Computed effects of mutations in a three-helix minibinder against an HTH HARE-type domain-containing protein

The target was an HTH HARE-type domain-containing protein from the bacterium Flavipsychrobacter stenotrophus; the sequence used may be one domain of it.

Target sequence: MICRIFIEFNYSVMEINENLIKSYQLKIRKLNTKLLEKQKQLDEANDQMKNLLSEMEILKKQVGLNKRLENQYNHRDTWINKIAFIIATANKPLRSVDIIALLLMKEPVLEQKTSKEKFISAFLNIAVKYNRLIPFKLRGIRGNFYCLPQWMDQEGNPEIEMLAKIR

The binding site combined a greasy helical surface with charged and polar edges. Target helices supplied Trp79, Ile80, Lys118, Phe119, Ala122, Phe123, Ile126 and Tyr130, while loops supplied Arg76, Asp77, Thr78, Lys113 and Arg132.

The binder was a 79-residue minibinder that met this site mainly through its second helix.

Starting binder sequence: MSKKEVEKLLREQLKSFKARLAQLRDNGELEPETVADLAYEVEMKLEEYEDQVDGKVFKEIRKEVKEAAKEFEREAEEQ

A model of the two together, with the target as the first chain:
């Protein structure tokens, strides 16, 4: 009787231990599966991050190039050459109000003028007289747009690509 | 500023205007549009001080600017 009770107790303890081992093995399998899933998600996130960093580097180079072109503005140049540079850098036809606004960012002395519009308009008229700029009007928009001659077609109209940039 | 100080300033503007045009001419870079641009700029600068200087002096300096611009424009067209 004592020997049988001792044997049954040991078999019961062995069965509990075997069940605990199986339970731990199942938990380890579940954790390994989750680990593999997290690793795949991390790899996918890293790939997306690499793509975004590459796109950002391209955009940074484009911004840096535009800033270098902006720094080529010559403050000692004639007003007509300054206006032509502003229009060329904008890469689209501009109205006198847009030209004045852009020039004010580079030429604080214009703040001192009683009439910036009269002052700049005189240089625009000289630029038109000497074929440095070509004026044109758009229906429904007040004032002249000023275009570089190389943006005009053979019929004397602004190229369609340049007109599309105004809109 | 005194009237004499303004007169000196305007005469310096006239001298600088002529010197710049002469330099462009000597470099072969003188163009009629450049003469018109620089002449208008200096004329507007002179007008800022018109009421601060003797009227005869102002008219003399303005006349000298116009005469110089006409002469340099003629030279630019001959190039």
């Amino acid at each position: 009787m004592i020997c049988r009770i001792f044997i049954e107790f040991n078999y019961s303890v062995m069965e509990i231990n075997e069940n605990l081992i199986k339970s731990y093995q199942l938990k380890i399998r579940k954790l390994n599966t989750k680990l593999l899933e997290k690793q795949k998600q991390l790899d996918e996130a890293n790939d997306q991050m690499k793509n975004l960093l590459s796109e950002m580097e391209i955009l940074k180079k484009q911004v840096g190039l535009n800033k270098r072109l902006e720094n080529q503005y010559n403050h000692r140049d004639t007003w007509i050459n300054k206006i032509a540079f502003i229009i060329a850098t904008a890469n689209k036809p501009l109205r006198s109000v847009d030209i004045i606004a852009l020039l004010l960012m580079k030429e604080p002395v214009l703040e001192q003028k009683t009439s910036k519009e009269k002052f700049i308009s005189a240089f625009l008229n000289i630029a038109v007289k000497y074929n440095r700029l070509i004026p044109f009007k758009l229906r429904g928009i007040r004032g002249n747009f000023y275009c570089l001659p190389q943006w005009m077609d053979q019929e004397g109209n602004p190229e369609i690509e340049m007109l599309a940039k105004i809109r | 500023m005194s009237k004499k100080e303004v007169e000196k300033l305007l005469r310096e503007q006239l001298k600088s205007f002529k010197a710049r045009l002469a330099q462009l001419r000597d470099n072969g870079e003188l163009e009629p549009e450049t003469v018109a641009d620089l002449a208008y700029e200096v004329e507007m600068k002179l007008e800022e001080y018109e009421d601060q200087v003797d009227g005869k002096v102002f008219k003399e300096i303005r006349k000298e600017v116009k005469e110089a611009a006409k002469e340099f424009e003629r030279e630019a067209e001959e190039q």

In the starting model, binder Asp37 hydrogen-bonded to the backbone of target Trp79 and Ile80, and Glu41 hydrogen-bonded to Trp79. Binder Tyr40 and Met44 covered the Phe119 region. Glu33 and Glu48 formed salt bridges with target Arg132 and Lys113, respectively. From the first helix, Arg20 hydrogen-bonded to the backbone of Arg76.

All structures, and every gain, loss or lack of change reported here, are computational estimates, not measurements. Each variant was compared with the working design, meaning the best design up to that point.

Variant 1. Two mutations were made in the second helix: glutamate 33 to phenylalanine and glutamate 50 to arginine. Glu33 had lain against target Tyr130 and Arg132, with a salt bridge to the latter; Glu50 had no steady target contact. The pair is predicted to be advantageous, and it became the working design. Phe33 contacted Ile80 as well as Tyr130 and Arg132, whereas Arg50 still touched nothing steadily. Added aromatic surface near Ile80 and Tyr130 may have outweighed the lost salt bridge, although the two mutations were not separated.

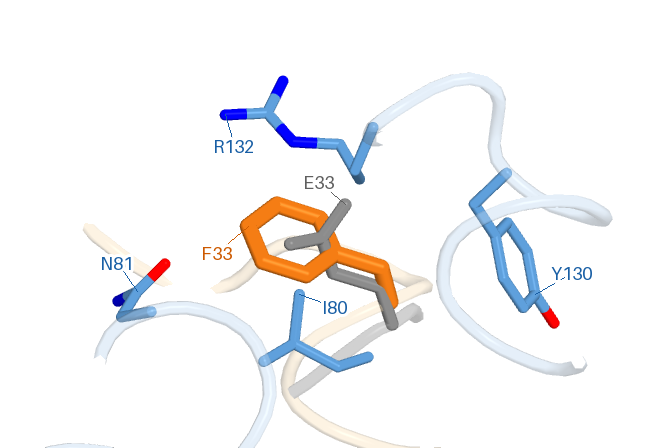
Glutamate 33 to phenylalanine, with the old side chain in gray, the new one in orange and target residues Ile80, Asn81, Tyr130 and Arg132 in blue. In every panel, a dashed line is a polar contact in that particular model; the description keeps to bonds found in a majority of the models.

Variant 2. Phenylalanine 33 was changed to tyrosine and aspartate 37 to phenylalanine. Phe33 touched target Ile80, Tyr130 and Arg132. Asp37 sat against Thr78, Trp79, Ile80 and Phe123 and hydrogen-bonded to the backbone of Trp79 and Ile80. Together the mutations are predicted to destabilize the complex severely, so the working design was retained. The model could not place this variant reliably, leaving no new contacts to interpret. Phenylalanine cannot replace aspartate's side-chain hydrogen bonds, a likely contributor.

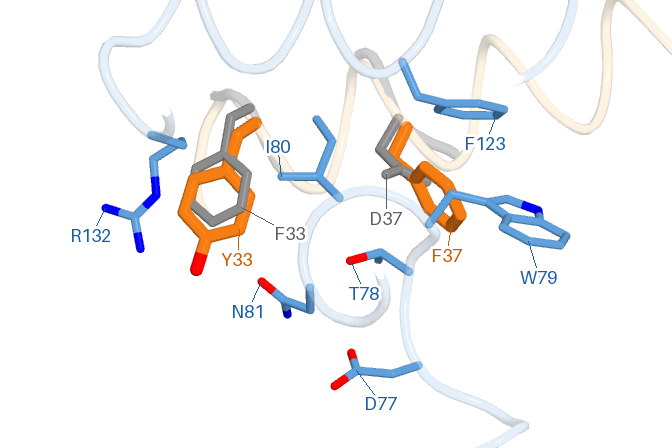
Aspartate 37 to phenylalanine and phenylalanine 33 to tyrosine, laid onto the earlier design's pose near target Thr78, Trp79, Ile80, Phe123 and Arg132.

Variant 3. Tyrosine 40 to valine was combined with glutamate 41 to aspartate. Tyr40 packed against target Ala122, Phe123 and Ile126, while Glu41 contacted and hydrogen-bonded to Trp79. This variant is predicted to bind more weakly, and it was not carried forward. Val40 kept Phe123 and Ile126 but lost Ala122; Asp41 touched Trp79 and Phe123 without the hydrogen bond. The shorter side chains probably gave up useful contact, but the share of each is unknown.

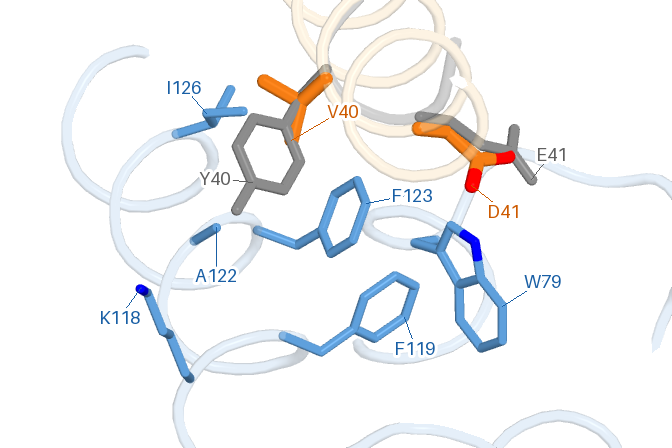
Tyrosine 40 to valine and glutamate 41 to aspartate, near target Trp79, Phe119, Ala122, Phe123 and Ile126.

Variant 4. Aspartate 37 became glutamate, and glutamate 73, in the third helix, became valine. Asp37 held the backbone of target Trp79 and Ile80; Glu73 hydrogen-bonded to Tyr130. Predicted affinity is far lower, and the working design stood. Again the model gave no dependable placement. Glutamate keeps the negative charge but is longer than aspartate, so side-chain length at position 37 may matter; the loss of Glu73 could also have contributed.

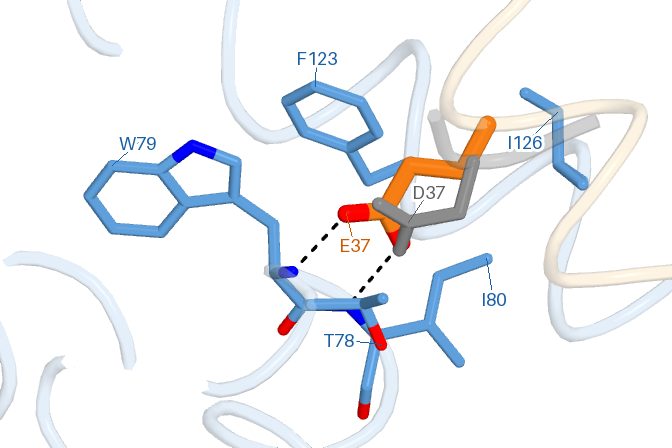
Aspartate 37 to glutamate, near target Thr78, Trp79, Ile80, Phe123 and Ile126.

Variant 5. Phenylalanine 33 was returned to glutamate, and tyrosine 40 was changed to threonine. Phe33 contacted target Ile80, Tyr130 and Arg132; Tyr40 contacted Ala122, Phe123 and Ile126. The combination is predicted to be tolerated, with affinity about level, and the working design was left as it was. Glu33 touched the same three residues and regained the salt bridge with Arg132. Thr40 kept Phe123 and Ile126. The restored charge pairing may have offset the lost aromatic surface, though a compensating effect from position 40 is equally possible.

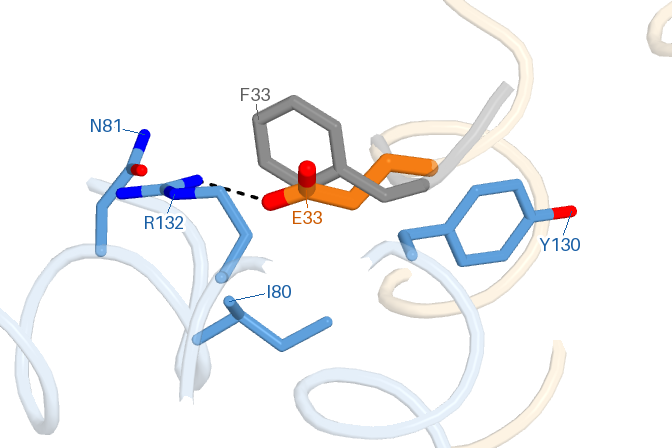
Phenylalanine 33 to glutamate, near target Ile80, Asn81, Tyr130 and Arg132.

Variant 6. Leucine 24 to tyrosine, in the first helix, was paired with methionine 44 to phenylalanine, in the second. Leu24 had no steady target contact, and Met44 packed against target Phe119. The pair is expected to enhance affinity and was adopted as the new working design. Tyr24 made only marginal contact with Asp77 and Thr78, while Phe44 still packed on Phe119. An aromatic partner for Phe119 is a plausible source of the gain, but the contacts changed little and do not settle the matter.

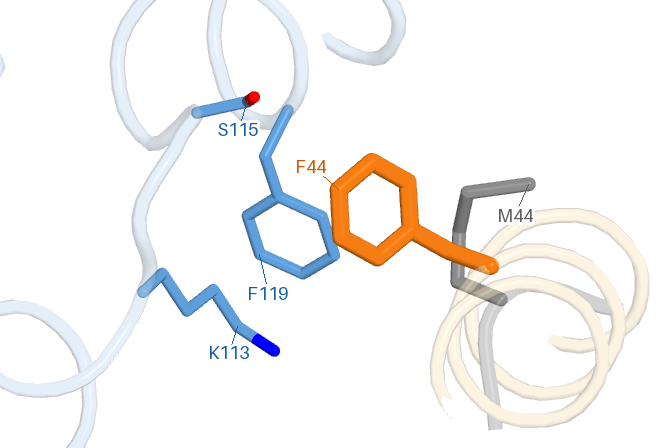
Methionine 44 to phenylalanine, near target Lys113, Ser115 and Phe119.

Variant 7. Tyrosine 40 to histidine was joined to glutamate 41 to glutamine. Tyr40 now reached target Phe119, Ala122, Phe123 and Ile126; Glu41 contacted and hydrogen-bonded to Trp79. The double mutation is predicted to be damaging, so neither change was kept. His40 lost Phe119, and Gln41 touched Trp79 and Phe123 but lacked the hydrogen bond. Histidine is smaller and more polar than tyrosine, which may suit this greasy patch less well.

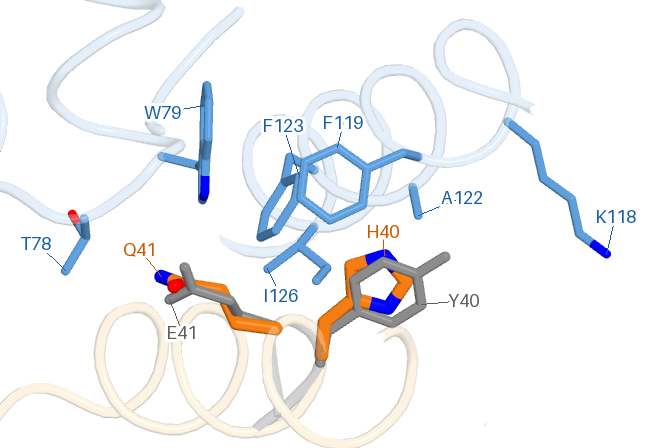
Tyrosine 40 to histidine and glutamate 41 to glutamine, near target Trp79, Phe119, Ala122, Phe123 and Ile126.

Variant 8. Phenylalanine 33 to glutamate appeared again, this time with aspartate 37 to histidine. Phe33 lay against target Ile80, Tyr130 and Arg132, and Asp37 made its paired hydrogen bonds to the backbone of Trp79 and Ile80. The result is predicted to bind much more weakly, and the previous design remained in place. Glu33 formed its salt bridge with Arg132. His37 kept the packing contacts but hydrogen-bonded only to the Trp79 backbone, and the hydrogen bonds from Arg20 and Glu41 also disappeared. Losing aspartate's negative charge and part of its bonding may explain much of the drop.

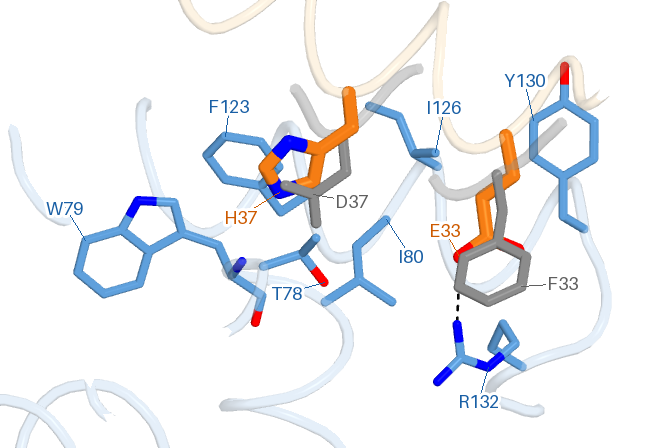
Aspartate 37 to histidine and phenylalanine 33 to glutamate, near target Trp79, Ile80, Phe123, Tyr130 and Arg132.

Variant 9. Aspartate 37 was cut back to alanine, and phenylalanine 44 was changed to aspartate. The first had hydrogen-bonded to the backbone of target Trp79 and Ile80; the second had packed on Phe119. The complex is predicted to be strongly destabilized, and the mutations were dropped. No trustworthy pose emerged. Alanine cannot make the lost side-chain hydrogen bonds, and a charged residue is a poor match for Phe119; either could be responsible.

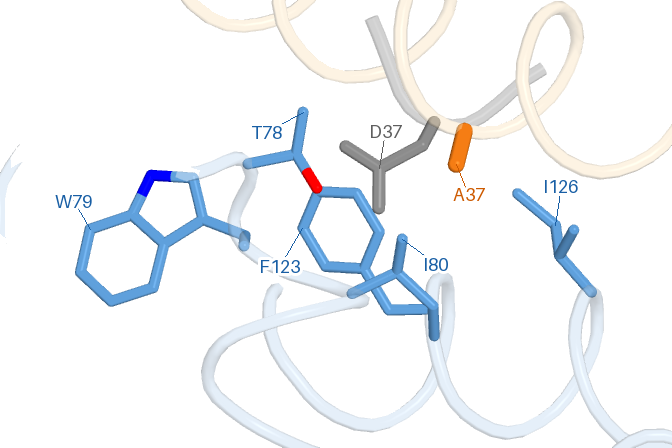
Aspartate 37 to alanine, near target Thr78, Trp79, Ile80, Phe123 and Ile126.

Variant 10. Two arginines were introduced, at tyrosine 24 and glutamate 41. Tyr24 only grazed target Asp77 and Thr78, whereas Glu41 contacted and hydrogen-bonded to Trp79. Predicted affinity is lower, and the working design was unchanged. Arg24 gained a salt bridge with Asp77. Arg41 hydrogen-bonded to the Asp77 backbone and touched Trp79 and Phe123, but lost the Trp79 hydrogen bond and placed its positive charge near target Lys82. That like-charge repulsion is a reasonable explanation, even with the new salt bridge.

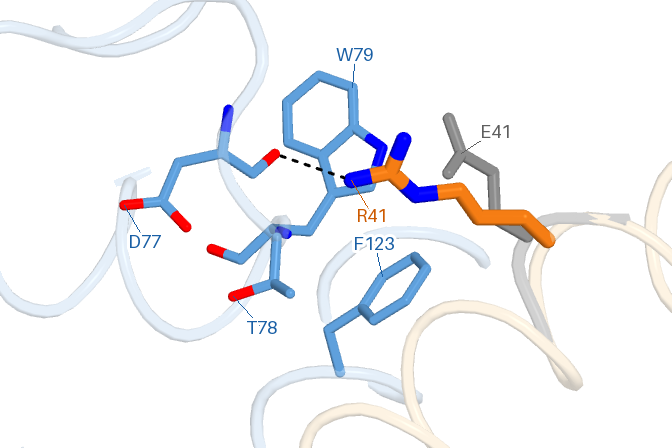
Glutamate 41 to arginine, near target Asp77, Thr78, Trp79 and Phe123.

Variant 11. Glycine replaced both aspartate 37 and glutamate 48. Asp37 bonded to the backbone of target Trp79 and Ile80, and Glu48 formed a salt bridge with Lys113. These mutations are predicted to be severely damaging and were not retained. The model found no reliable arrangement. Glycine has no side chain with which to replace either interaction, but the two losses cannot be told apart.

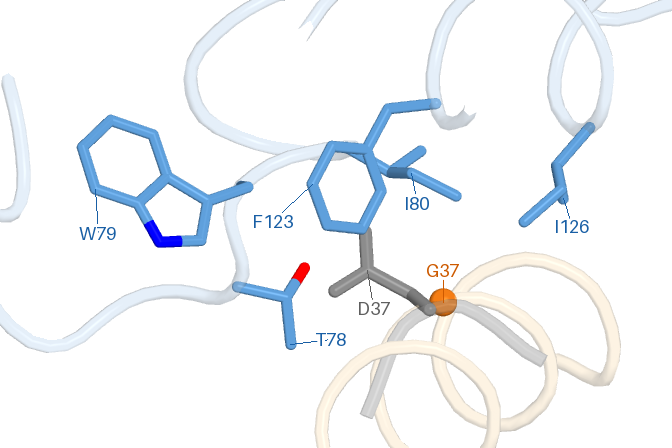
Aspartate 37 to glycine, near target Thr78, Trp79, Ile80, Phe123 and Ile126.

Variant 12. Arginine 20 to histidine was tested with glutamate 48 to asparagine. Arg20 hydrogen-bonded to the backbone of target Arg76, and Glu48 paired with Lys113. Binding is predicted to be far weaker, leaving the working design in force. The pose was too uncertain to read contacts from. Asparagine is uncharged and cannot form the salt bridge with Lys113, which may account for part of the loss; the effect of His20 was not isolated.

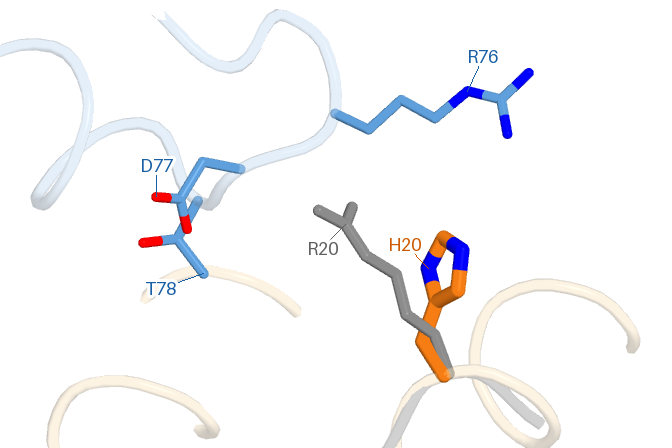
Arginine 20 to histidine, near target Arg76, Asp77 and Thr78.

Variant 13. Tyrosine 40 to threonine was combined with glutamate 48 to aspartate. Tyr40 packed on target Phe119, Ala122, Phe123 and Ile126, and Glu48 formed the salt bridge with Lys113. The pair is predicted to stabilize the complex, and both mutations entered the working design. Thr40 kept only Phe123 and Ile126, while Asp48 preserved the salt bridge. Phe44 additionally contacted Lys118 and Ala122; the smaller residue at position 40 may have left it room.

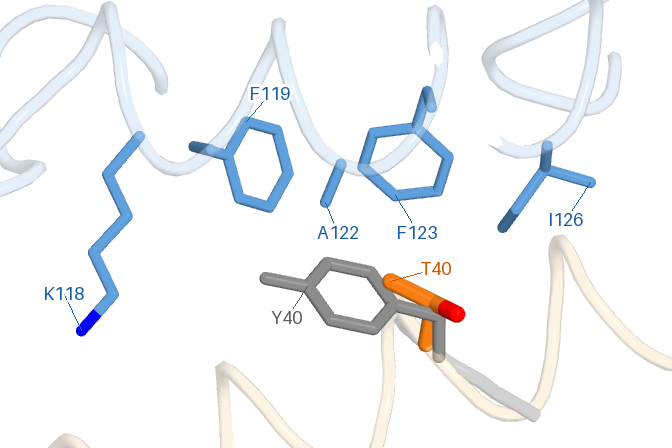
Tyrosine 40 to threonine, near target Lys118, Phe119, Ala122, Phe123 and Ile126.

Variant 14. Glutamate 41 to glutamine was made alongside phenylalanine 44 to alanine. Glu41 touched target Trp79 and Phe123 and hydrogen-bonded to Trp79; Phe44 covered Lys118, Phe119 and Ala122. A large loss of affinity is predicted, and the working design was kept. Gln41 retained all its contacts, including the hydrogen bond, but Ala44 reached only Phe119. The lost aromatic bulk at position 44 is therefore the likelier cause, though not a proven one.

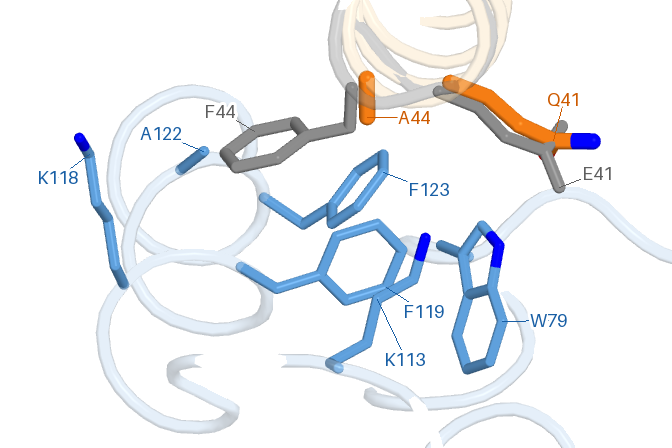
Glutamate 41 to glutamine and phenylalanine 44 to alanine, near target Trp79, Lys118, Phe119, Ala122 and Phe123.

Variant 15. Phenylalanine 33 was changed to leucine and glutamate 73 to isoleucine. Phe33 lay against target Tyr130 and Arg132, and Glu73 made only a fringe contact with Tyr130. The mutations are predicted to be neutral, and the working design stayed the same. Leu33 contacted Ile80, Ile126, Tyr130 and Arg132, whereas Ile73 had no steady contact. Another greasy side chain at position 33 appears able to serve this patch.

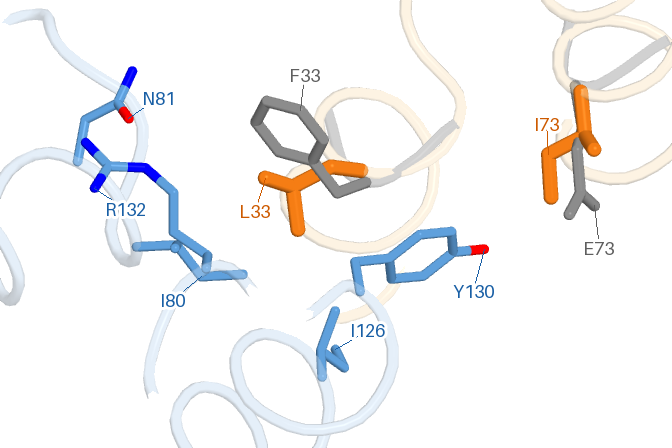
Phenylalanine 33 to leucine and glutamate 73 to isoleucine, near target Ile80, Ile126, Tyr130 and Arg132.

Variant 16. Alanine 36 to isoleucine was paired with aspartate 37 to valine. Ala36 touched target Ile126, and Asp37 hydrogen-bonded to the backbone of Trp79 and Ile80. The double mutant is predicted to be highly damaging and was set aside. It had no confidently modelled pose. Valine cannot form aspartate's side-chain hydrogen bonds, while the bulkier Ile36 may also have fitted poorly.

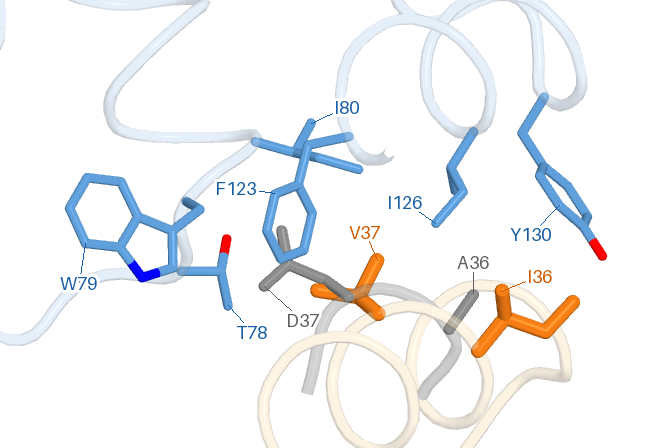
Aspartate 37 to valine and alanine 36 to isoleucine, near target Trp79, Ile80, Phe123, Ile126 and Tyr130.

The best design overall was therefore the one produced by variant 13. It differed from the start by Tyr24, Phe33, Thr40, Phe44, Asp48 and Arg50, and its predicted affinity is far higher than that of the starting design.

Final binder sequence: MSKKEVEKLLREQLKSFKARLAQYRDNGELEPFTVADLATEVEFKLEDYRDQVDGKVFKEIRKEVKEAAKEFEREAEEQ

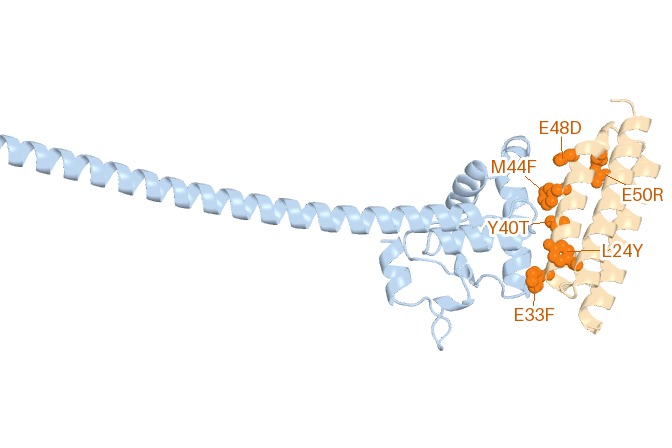
The whole final complex, with the target in pale blue, the binder in pale orange and the side chains that differ from the start as orange spheres.

The predictions favor a binder helix that matches this target's mix of greasy surface and polar edges. Position 37 calls for aspartate, which hydrogen-bonds to the backbone of target Trp79 and Ile80: all six replacements coincided with large predicted losses, though always alongside a second mutation. Position 44 favors a large aromatic side chain over Phe119, Ala122 and Lys118; alanine and aspartate there accompanied large losses. Position 41 is best left as glutamate beside Trp79, since aspartate, glutamine and arginine all appeared in weaker variants. Position 48 should carry a negative charge for Lys113, and aspartate served as well as glutamate in forming that salt bridge. Arg20 is worth keeping for the backbone of Arg76, on thinner evidence.

Other positions leave more freedom. Position 33 accepted phenylalanine, leucine or, alongside threonine 40, glutamate, against Tyr130 and Arg132. At position 40, threonine appeared in a neutral and an improved variant, while valine and histidine appeared only in weaker ones, each with a change at Glu41. Glu73 seems dispensable. The main things to avoid are losing the acid at 37, shrinking or charging position 44, neutralizing position 48, and placing positive charge at 41 near Lys82.